Designing a nanobody against LL-diaminopimelate aminotransferase

The site on this bacterial LL-diaminopimelate aminotransferase mixes greasy side chains with acidic residues and loop backbone. A binder has to shield the nonpolar surface from water without leaving buried polar groups unpaired. All structures and binding effects described here are computed, and none has been measured.

Target sequence: MTQCGAAAIFTPEGQSQVRQHIDYYLENARTILDWAHRTGLKAYGGEDSPYVWLQTPDGCGSWEFFDRMLNEAGVVCTPGVGFGPCGEGYVRLTAFNTHDATREAMEQLAGLSL

Starting nanobody: QVQLQESGGGLVQAGGSLRLSCAASAADLDLDFMGWYRQAPGKERAAAAAAFGGGVTEAADSVKGRFTISRDNAKNTVYLQMNSLKPEDTAVYYCAAASRGSGLRAYWGQGTQVTVSS

Predicted structure:
Amino acid sequence: MTQCGAAAIFTPEGQSQVRQHIDYYLENARTILDWAHRTGLKAYGGEDSPYVWLQTPDGCGSWEFFDRMLNEAGVVCTPGVGFGPCGEGYVRLTAFNTHDATREAMEQLAGLSL
Amino acid sequence: QVQLQESGGGLVQAGGSLRLSCAASAADLDLDFMGWYRQAPGKERAAAAAAFGGGVTEAADSVKGRFTISRDNAKNTVYLQMNSLKPEDTAVYYCAAASRGSGLRAYWGQGTQVTVSS
Repeated sequence: MTQCGAAAIFTPEGQSQVRQHIDYYLENARTILDWAHRTGLKAYGGEDSPYVWLQTPDGCGSWEFFDRMLNEAGVVCTPGVGFGPCGEGYVRLTAFNTHDATREAMEQLAGLSL
Repeated sequence: QVQLQESGGGLVQAGGSLRLSCAASAADLDLDFMGWYRQAPGKERAAAAAAFGGGVTEAADSVKGRFTISRDNAKNTVYLQMNSLKPEDTAVYYCAAASRGSGLRAYWGQGTQVTVSS
């Protein structure tokens, strides 16, 4: 495997482009965090990674909340138990999307019964 | 943008087996999630089994030990092996998928009928 493909990302222009893409998605993570705070759900992450971890409501496991989010709101998350037993009680939301799609998804989550 | 083709449904006797397939097609696929939902007559659609990136899978308690989900990432295809089928497994089975680029929204297949006779 050659090193030629990686050289462009280490230029100042390449590093700036990567940082702009990450910052774009981190804005989406803030939108998701804001939604969680408004609904009273505890949420974590979104600072160095475009993933937000959302604590599930009382009495609701990771799989159940994943199922409810998709069925009731059309929003996909990853149930935390999919990463192991320590993930029980959490779901992971991705911020990898456009700003408009992220806001639309948060509006759809208003239909979720909490 | 992502099109899903289900196959493998049909009529089977209780105790029997079926394997469902769902192939995803679209340019530039990078799927985080592929899974199966089912809707029995008169009931709400519910998750049956799901496969996530990194080789992680989960299934509903009602089908654990009987249904096994697997992925072939080279083919962008997910399979549901259904063993020890019961009449209550009778439902339309829908494939669902989400790519990293689509964000939080899922794509759905058209559904395939599974009928388990007693």

Numbering runs sequentially along each chain and follows no antibody scheme. Every edit is in the binder, and each variant is built on and compared with the template, the best design so far.

Variant 1. What does p.Phe52Asp/p.Leu104Met/p.Arg105Tyr do in CDR2 and CDR3? Prediction: computed binding goes down sharply. In the template, binder Phe52 covers target Phe66, Thr78 and Pro79, binder Leu104 pairs its backbone with target Val76, and binder Arg105 forms a salt bridge with target Glu104. The variant has no reliable placement, so blame cannot be apportioned.

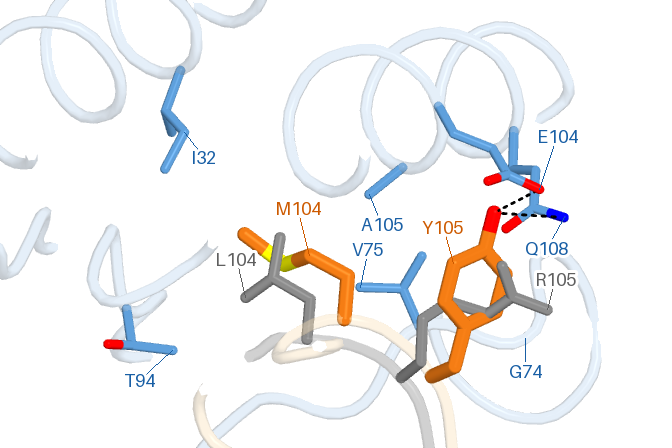
The p.Leu104Met and p.Arg105Tyr edits near target Val75, Glu104 and Ala105, with old side chains gray, new ones orange and target residues blue. Each close-up shows one of several predicted models, with close polar atoms joined by dashes; the text follows the consensus of the predictions, so the two can differ.

Variant 2. How does p.Phe33Leu fare in CDR1? Prediction: it is neutral. The phenyl ring lies against target Phe66, Leu70 and Val76, whereas leucine reaches only Val76. A smaller hydrophobe apparently suffices here.

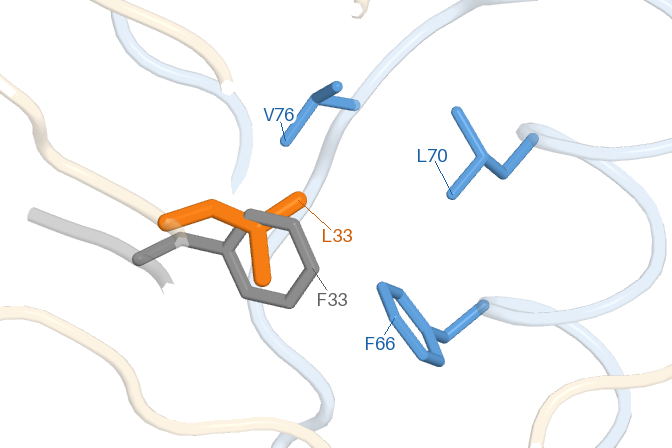
The p.Phe33Leu edit beside target Phe66, Leu70 and Val76.

Variant 3. Does p.Arg100Thr in CDR3 matter? Prediction: computed binding holds steady. Arginine only grazes target Tyr51 and Phe96, and threonine makes no lasting contact, suggesting that little depends on this side chain.

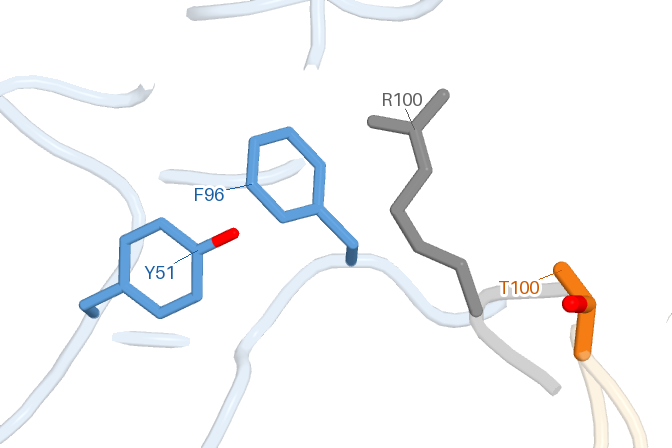
The p.Arg100Thr edit with target Tyr51 and Phe96.

Variant 4. What follows from p.Phe52Ala/p.Arg100Pro? Prediction: the pair is deleterious. Binder Ala52 gives up the ring's contacts with target Phe66 and Pro79 and merely brushes Thr78. Binder Pro100 stays peripheral. Lost nonpolar coverage is a plausible cause, although proline could also constrain CDR3.

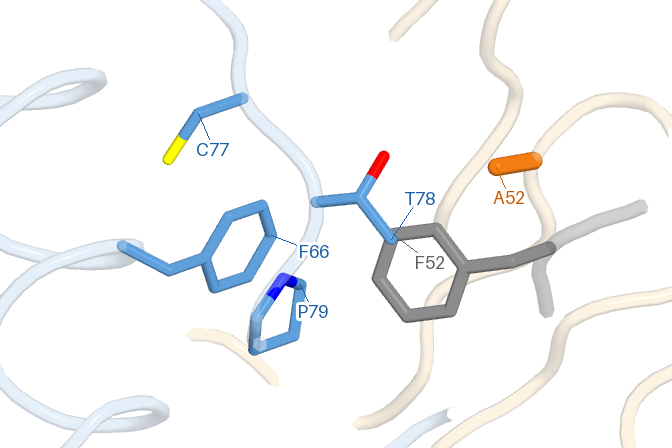
The p.Phe52Ala edit facing target Phe66, Thr78 and Pro79.

Variant 5. What about reversing a CDR2 charge with p.Glu58Lys? Prediction: the effect is neutral. Both side chains rest on target Trp63 and Val81, probably through their methylene groups, so the sign of the charge seems unimportant.

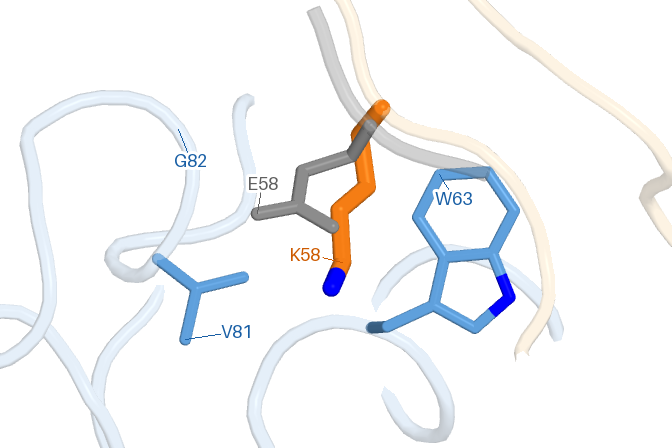
The p.Glu58Lys edit next to target Trp63 and Val81.

Variant 6. How does p.Phe52Arg/p.Arg105Gly compare? Prediction: it is strongly deleterious, and the model cannot settle on a complex. One edit puts a charge where a ring met target Phe66 and Pro79, and the other removes the salt bridge to target Glu104. Either could contribute.

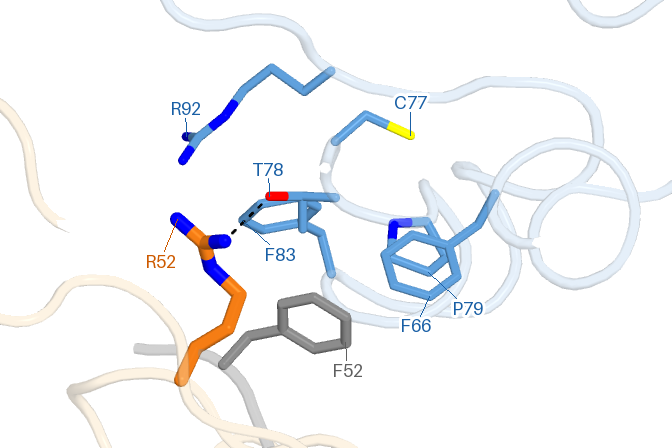
The p.Phe52Arg edit with target Phe66, Thr78, Pro79 and Arg92.

Variant 7. What does p.Ala106Ile do in CDR3? Prediction: computed binding falls steeply. Alanine sits at the edge of contact with target Leu70, Gly74 and Val76, while isoleucine yields no trustworthy pose. There may be no room for a bulkier side chain.

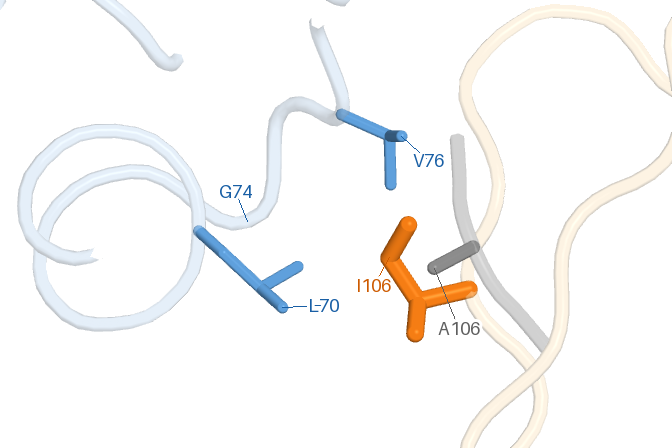
The p.Ala106Ile edit near target Leu70, Gly74 and Val76.

Variant 8. And p.Leu104Phe? Prediction: computed binding is essentially unchanged. Phenylalanine keeps leucine's contacts with target Val75 and Ala105 and its backbone hydrogen bond to Val76, and also reaches Thr94, Asn97 and Thr102. These additions are polar residues, which may offer a ring little.

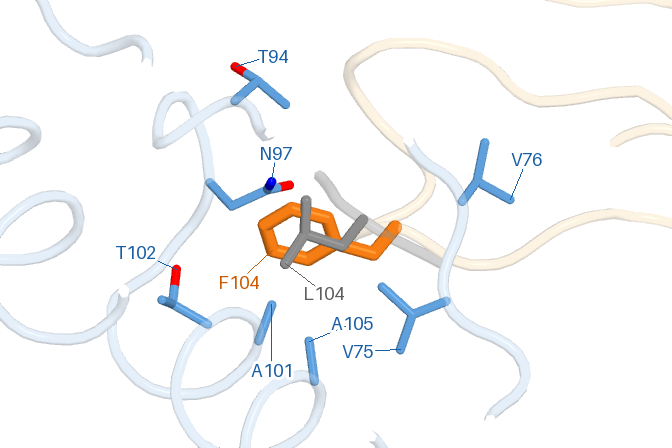
The p.Leu104Phe edit among target Val75, Thr94, Asn97, Thr102 and Ala105.

Variant 9. What is the effect of p.Phe33Tyr/p.Ala106Trp? Prediction: it is severely deleterious. No dependable pose emerges. Binder Tyr33 adds just a hydroxyl to the ring facing target Phe66, Leu70 and Val76. Given variant 7, crowding by binder Trp106 is the likelier cause, though it is not isolated.

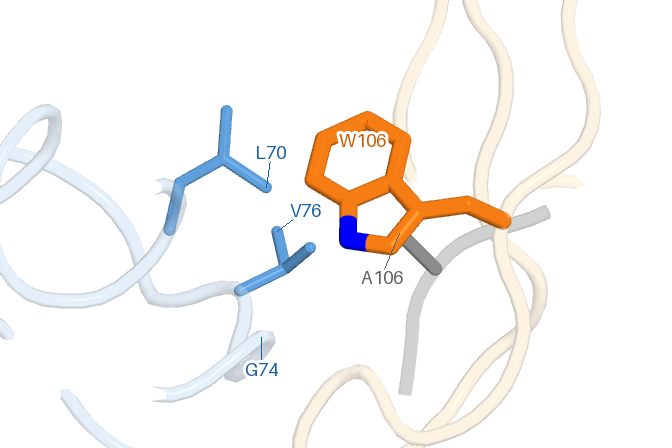
The p.Ala106Trp edit near target Leu70, Gly74 and Val76.

Variant 10. How does p.Ala50Ile/p.Phe52Gln/p.Arg100Ile perform? Prediction: computed binding goes down. Binder Ile50 adds target Pro79 to alanine's contacts with Trp63 and Phe66, and binder Ile100 remains marginal. Binder Gln52 hydrogen-bonds to target Thr78 but leaves Phe66 and Pro79. The new contacts may not make up for the missing ring.

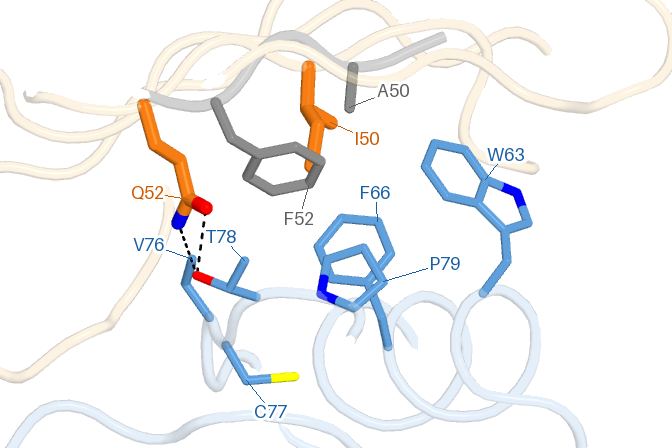
The p.Phe52Gln and p.Ala50Ile edits against target Trp63, Phe66, Thr78 and Pro79.

Variant 11. What comes of p.Gly103Ser/p.Leu104Ile? Prediction: together they are neutral. Binder Ser103, like glycine, only skims the surface. Binder Ile104 retains target Ala105 but loses Val75 and the backbone bond to Val76. The contacts do not explain why this costs so little.

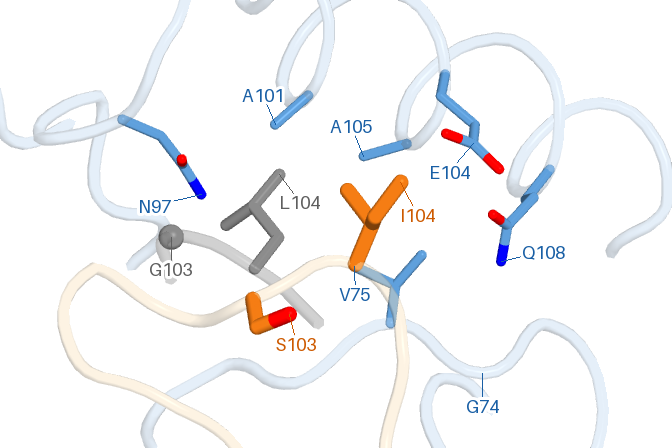
The p.Leu104Ile and p.Gly103Ser edits with target Val75, Asn97 and Ala105.

Variant 12. What does p.Phe52Trp/p.Gly101Glu do? Prediction: it is beneficial, and this variant becomes the template. Binder Trp52 still covers target Phe66, Thr78 and Pro79, and its indole NH can donate the new hydrogen bond to the Cys77 backbone. Binder Ala106 gains a backbone bond with target Gly74, while binder Glu101 only grazes target Asn97. Tryptophan is the more plausible contributor, but the edits are not tested apart.

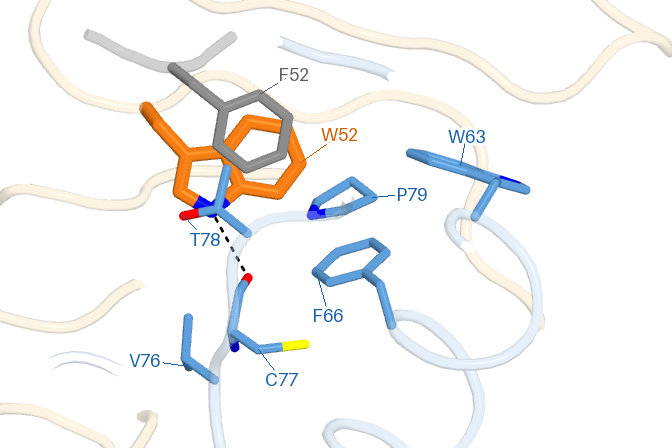
The p.Phe52Trp edit beside target Phe66, Cys77, Thr78 and Pro79.

Variant 13. How does p.Arg105Phe fare? Prediction: computed binding declines. The salt bridge to target Glu104 gives way to ring contacts with target Ala101, Glu104 and Ala105. A rigid ring seems a poor exchange for the ion pair on this helix.

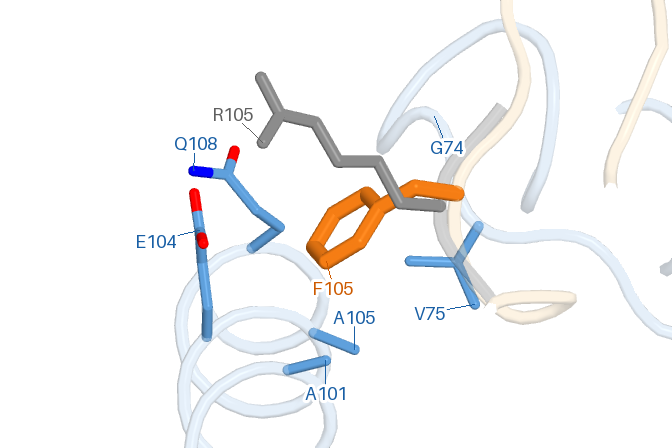
The p.Arg105Phe edit at target Ala101, Glu104 and Ala105.

Variant 14. What about p.Arg100Glu/p.Glu101Asp/p.Leu104Val? Prediction: the combination is deleterious. Binder Glu100 stays peripheral and Asp101 has no stable contact. Binder Val104 keeps target Ala105 but loses Val75, Leu93 and the Val76 backbone bond. Elsewhere, binder Tyr37 parts from target Asp67, and binder Ala50 from target Phe66. Since Ile104 loses similar local contacts at no cost, this wider loosening may matter more.

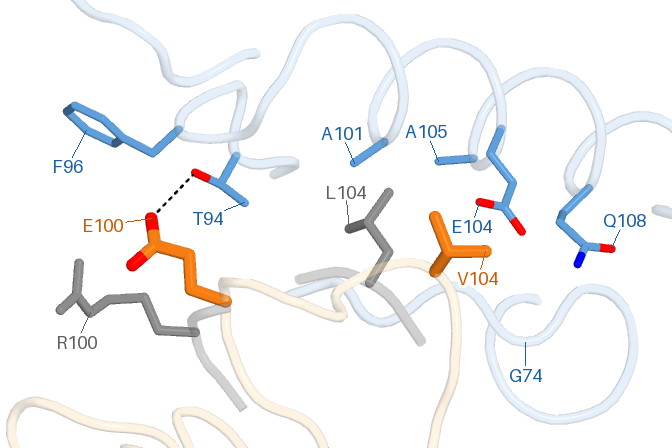
The p.Leu104Val and p.Arg100Glu edits near target Thr94, Phe96 and Ala105, with the old binder laid onto the new pose.

Variant 15. What is the effect of p.Glu58Leu? Prediction: computed binding goes up, and the edit joins the template. Leucine keeps target Trp63 and Val81 and adds Pro79 and Gly82, while binder Trp52 gains a hydrogen bond to target Thr78. This largely nonpolar patch appears to suit a branched hydrocarbon better than either charge.

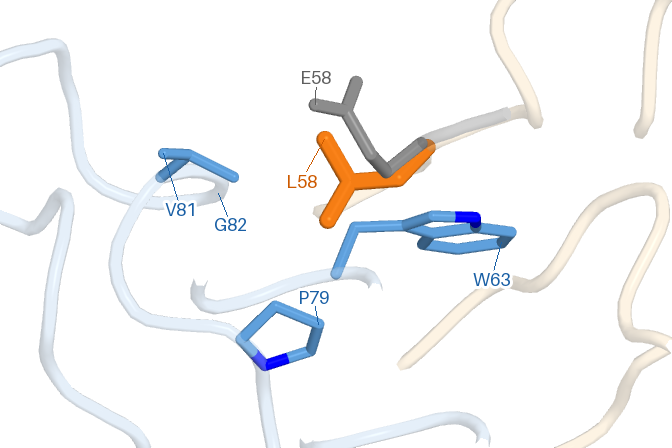
The p.Glu58Leu edit among target Trp63, Pro79, Val81 and Gly82.

Variant 16. How does p.Phe33Leu/p.Arg105His compare? Prediction: it is deleterious. Binder Leu33 holds target Phe66 and Val76 but loses Leu70. Binder His105 forfeits the salt bridge and only brushes target Val76, though binder Leu104 gains target Asn97. Because Leu33 alone is neutral on the starting template, suspicion falls on histidine.

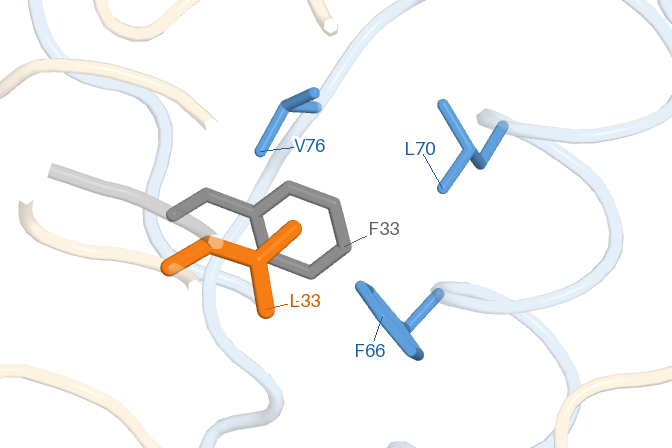
The p.Phe33Leu edit with target Phe66, Leu70 and Val76.

Variant 17. What follows from p.Phe33Tyr/p.Val56Ile/p.Arg105Leu? Prediction: the set is beneficial, and all three edits enter the template. Binder Tyr33 preserves the ring contacts with target Phe66, Leu70 and Val76. In CDR2, the longer Ile56 reaches target Phe83 as well as Gly82. Binder Leu105 trades the salt bridge for close contact with target Glu104 and Ala105. The ion pair thus appears dispensable in this combination, but no single edit can claim the gain.

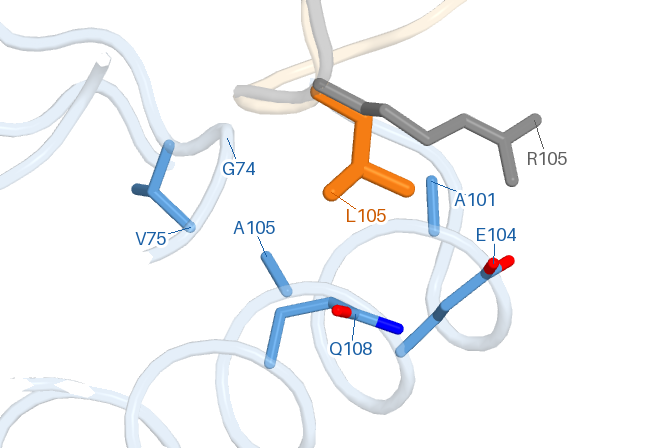
The p.Arg105Leu edit beside target Glu104 and Ala105.

Variant 18. What does p.Leu58Tyr/p.Leu104Thr do? Prediction: computed binding drops heavily. Binder Tyr58 retains only target Trp63, losing Pro79, Val81 and Gly82. Binder Thr104 keeps the backbone bond to target Val76 but leaves Leu93, Thr94 and Ala105. Binder Trp52 gains target Trp63, yet binder Ala47 and Ala50 lose target Asp67 and Phe66, respectively. Poorer nonpolar fit at both edited positions may unseat the nanobody.

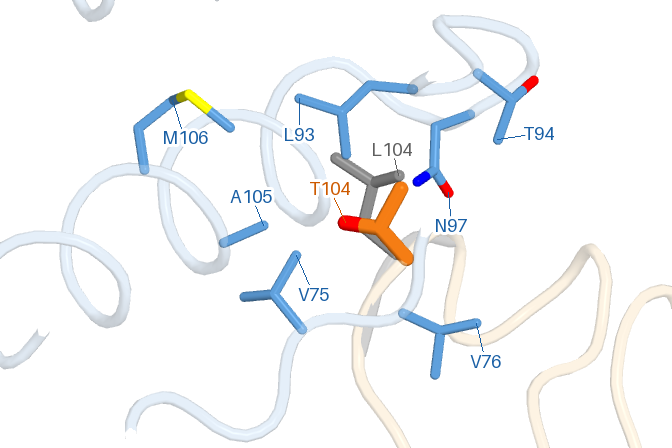
The p.Leu104Thr edit near target Val76, Leu93, Thr94 and Ala105.

The best design overall is variant 17, which carries p.Phe33Tyr/p.Phe52Trp/p.Val56Ile/p.Glu58Leu/p.Gly101Glu/p.Arg105Leu. Its interface is confidently modelled, and its predicted binding is far better than that of the starting nanobody.

Final sequence: QVQLQESGGGLVQAGGSLRLSCAASAADLDLDYMGWYRQAPGKERAAAAAAWGGGITLAADSVKGRFTISRDNAKNTVYLQMNSLKPEDTAVYYCAAASRESGLLAYWGQGTQVTVSS

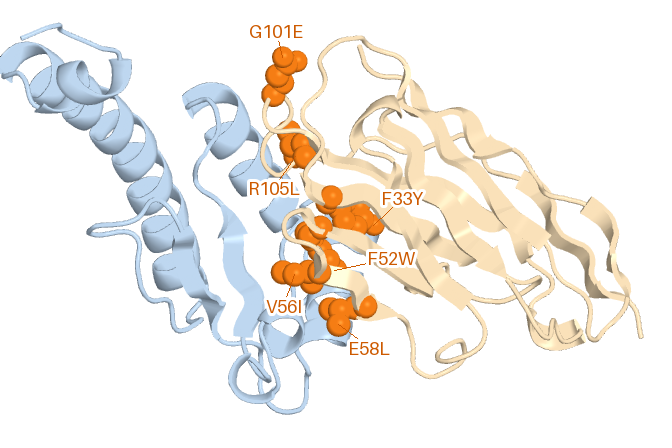
The whole final complex, with the target pale blue, the binder pale orange and side chains that differ from the start as orange spheres.

For this target, the predictions favor broad nonpolar coverage supported by hydrogen bonds. In CDR2, they favor an aromatic residue at binder position 52, preferably tryptophan, over target Phe66, Thr78 and Pro79. Leucine at binder 58, against target Trp63 and Val81, is the only gain isolated by a single edit. Isoleucine at binder 56 and tyrosine at 33 fit the neighboring hydrophobic surface. The unedited framework also contributes, with binder Tyr37, Arg45 and Ala47 hydrogen-bonding to target Asp67 and Asn71.

In CDR3, the predictions favor a sizeable hydrophobe at binder 104, leucine or arginine at 105, and a small alanine at 106. The backbones of binder 104 and 106 pair with target Val76 and Gly74, while binder 100 and 101 contribute little direct contact. The clearest things to avoid are bulk at binder 106 and phenylalanine at 105. Small or polar side chains at 52 and short ones at 104 also look unfavorable, although that evidence comes only from combined edits.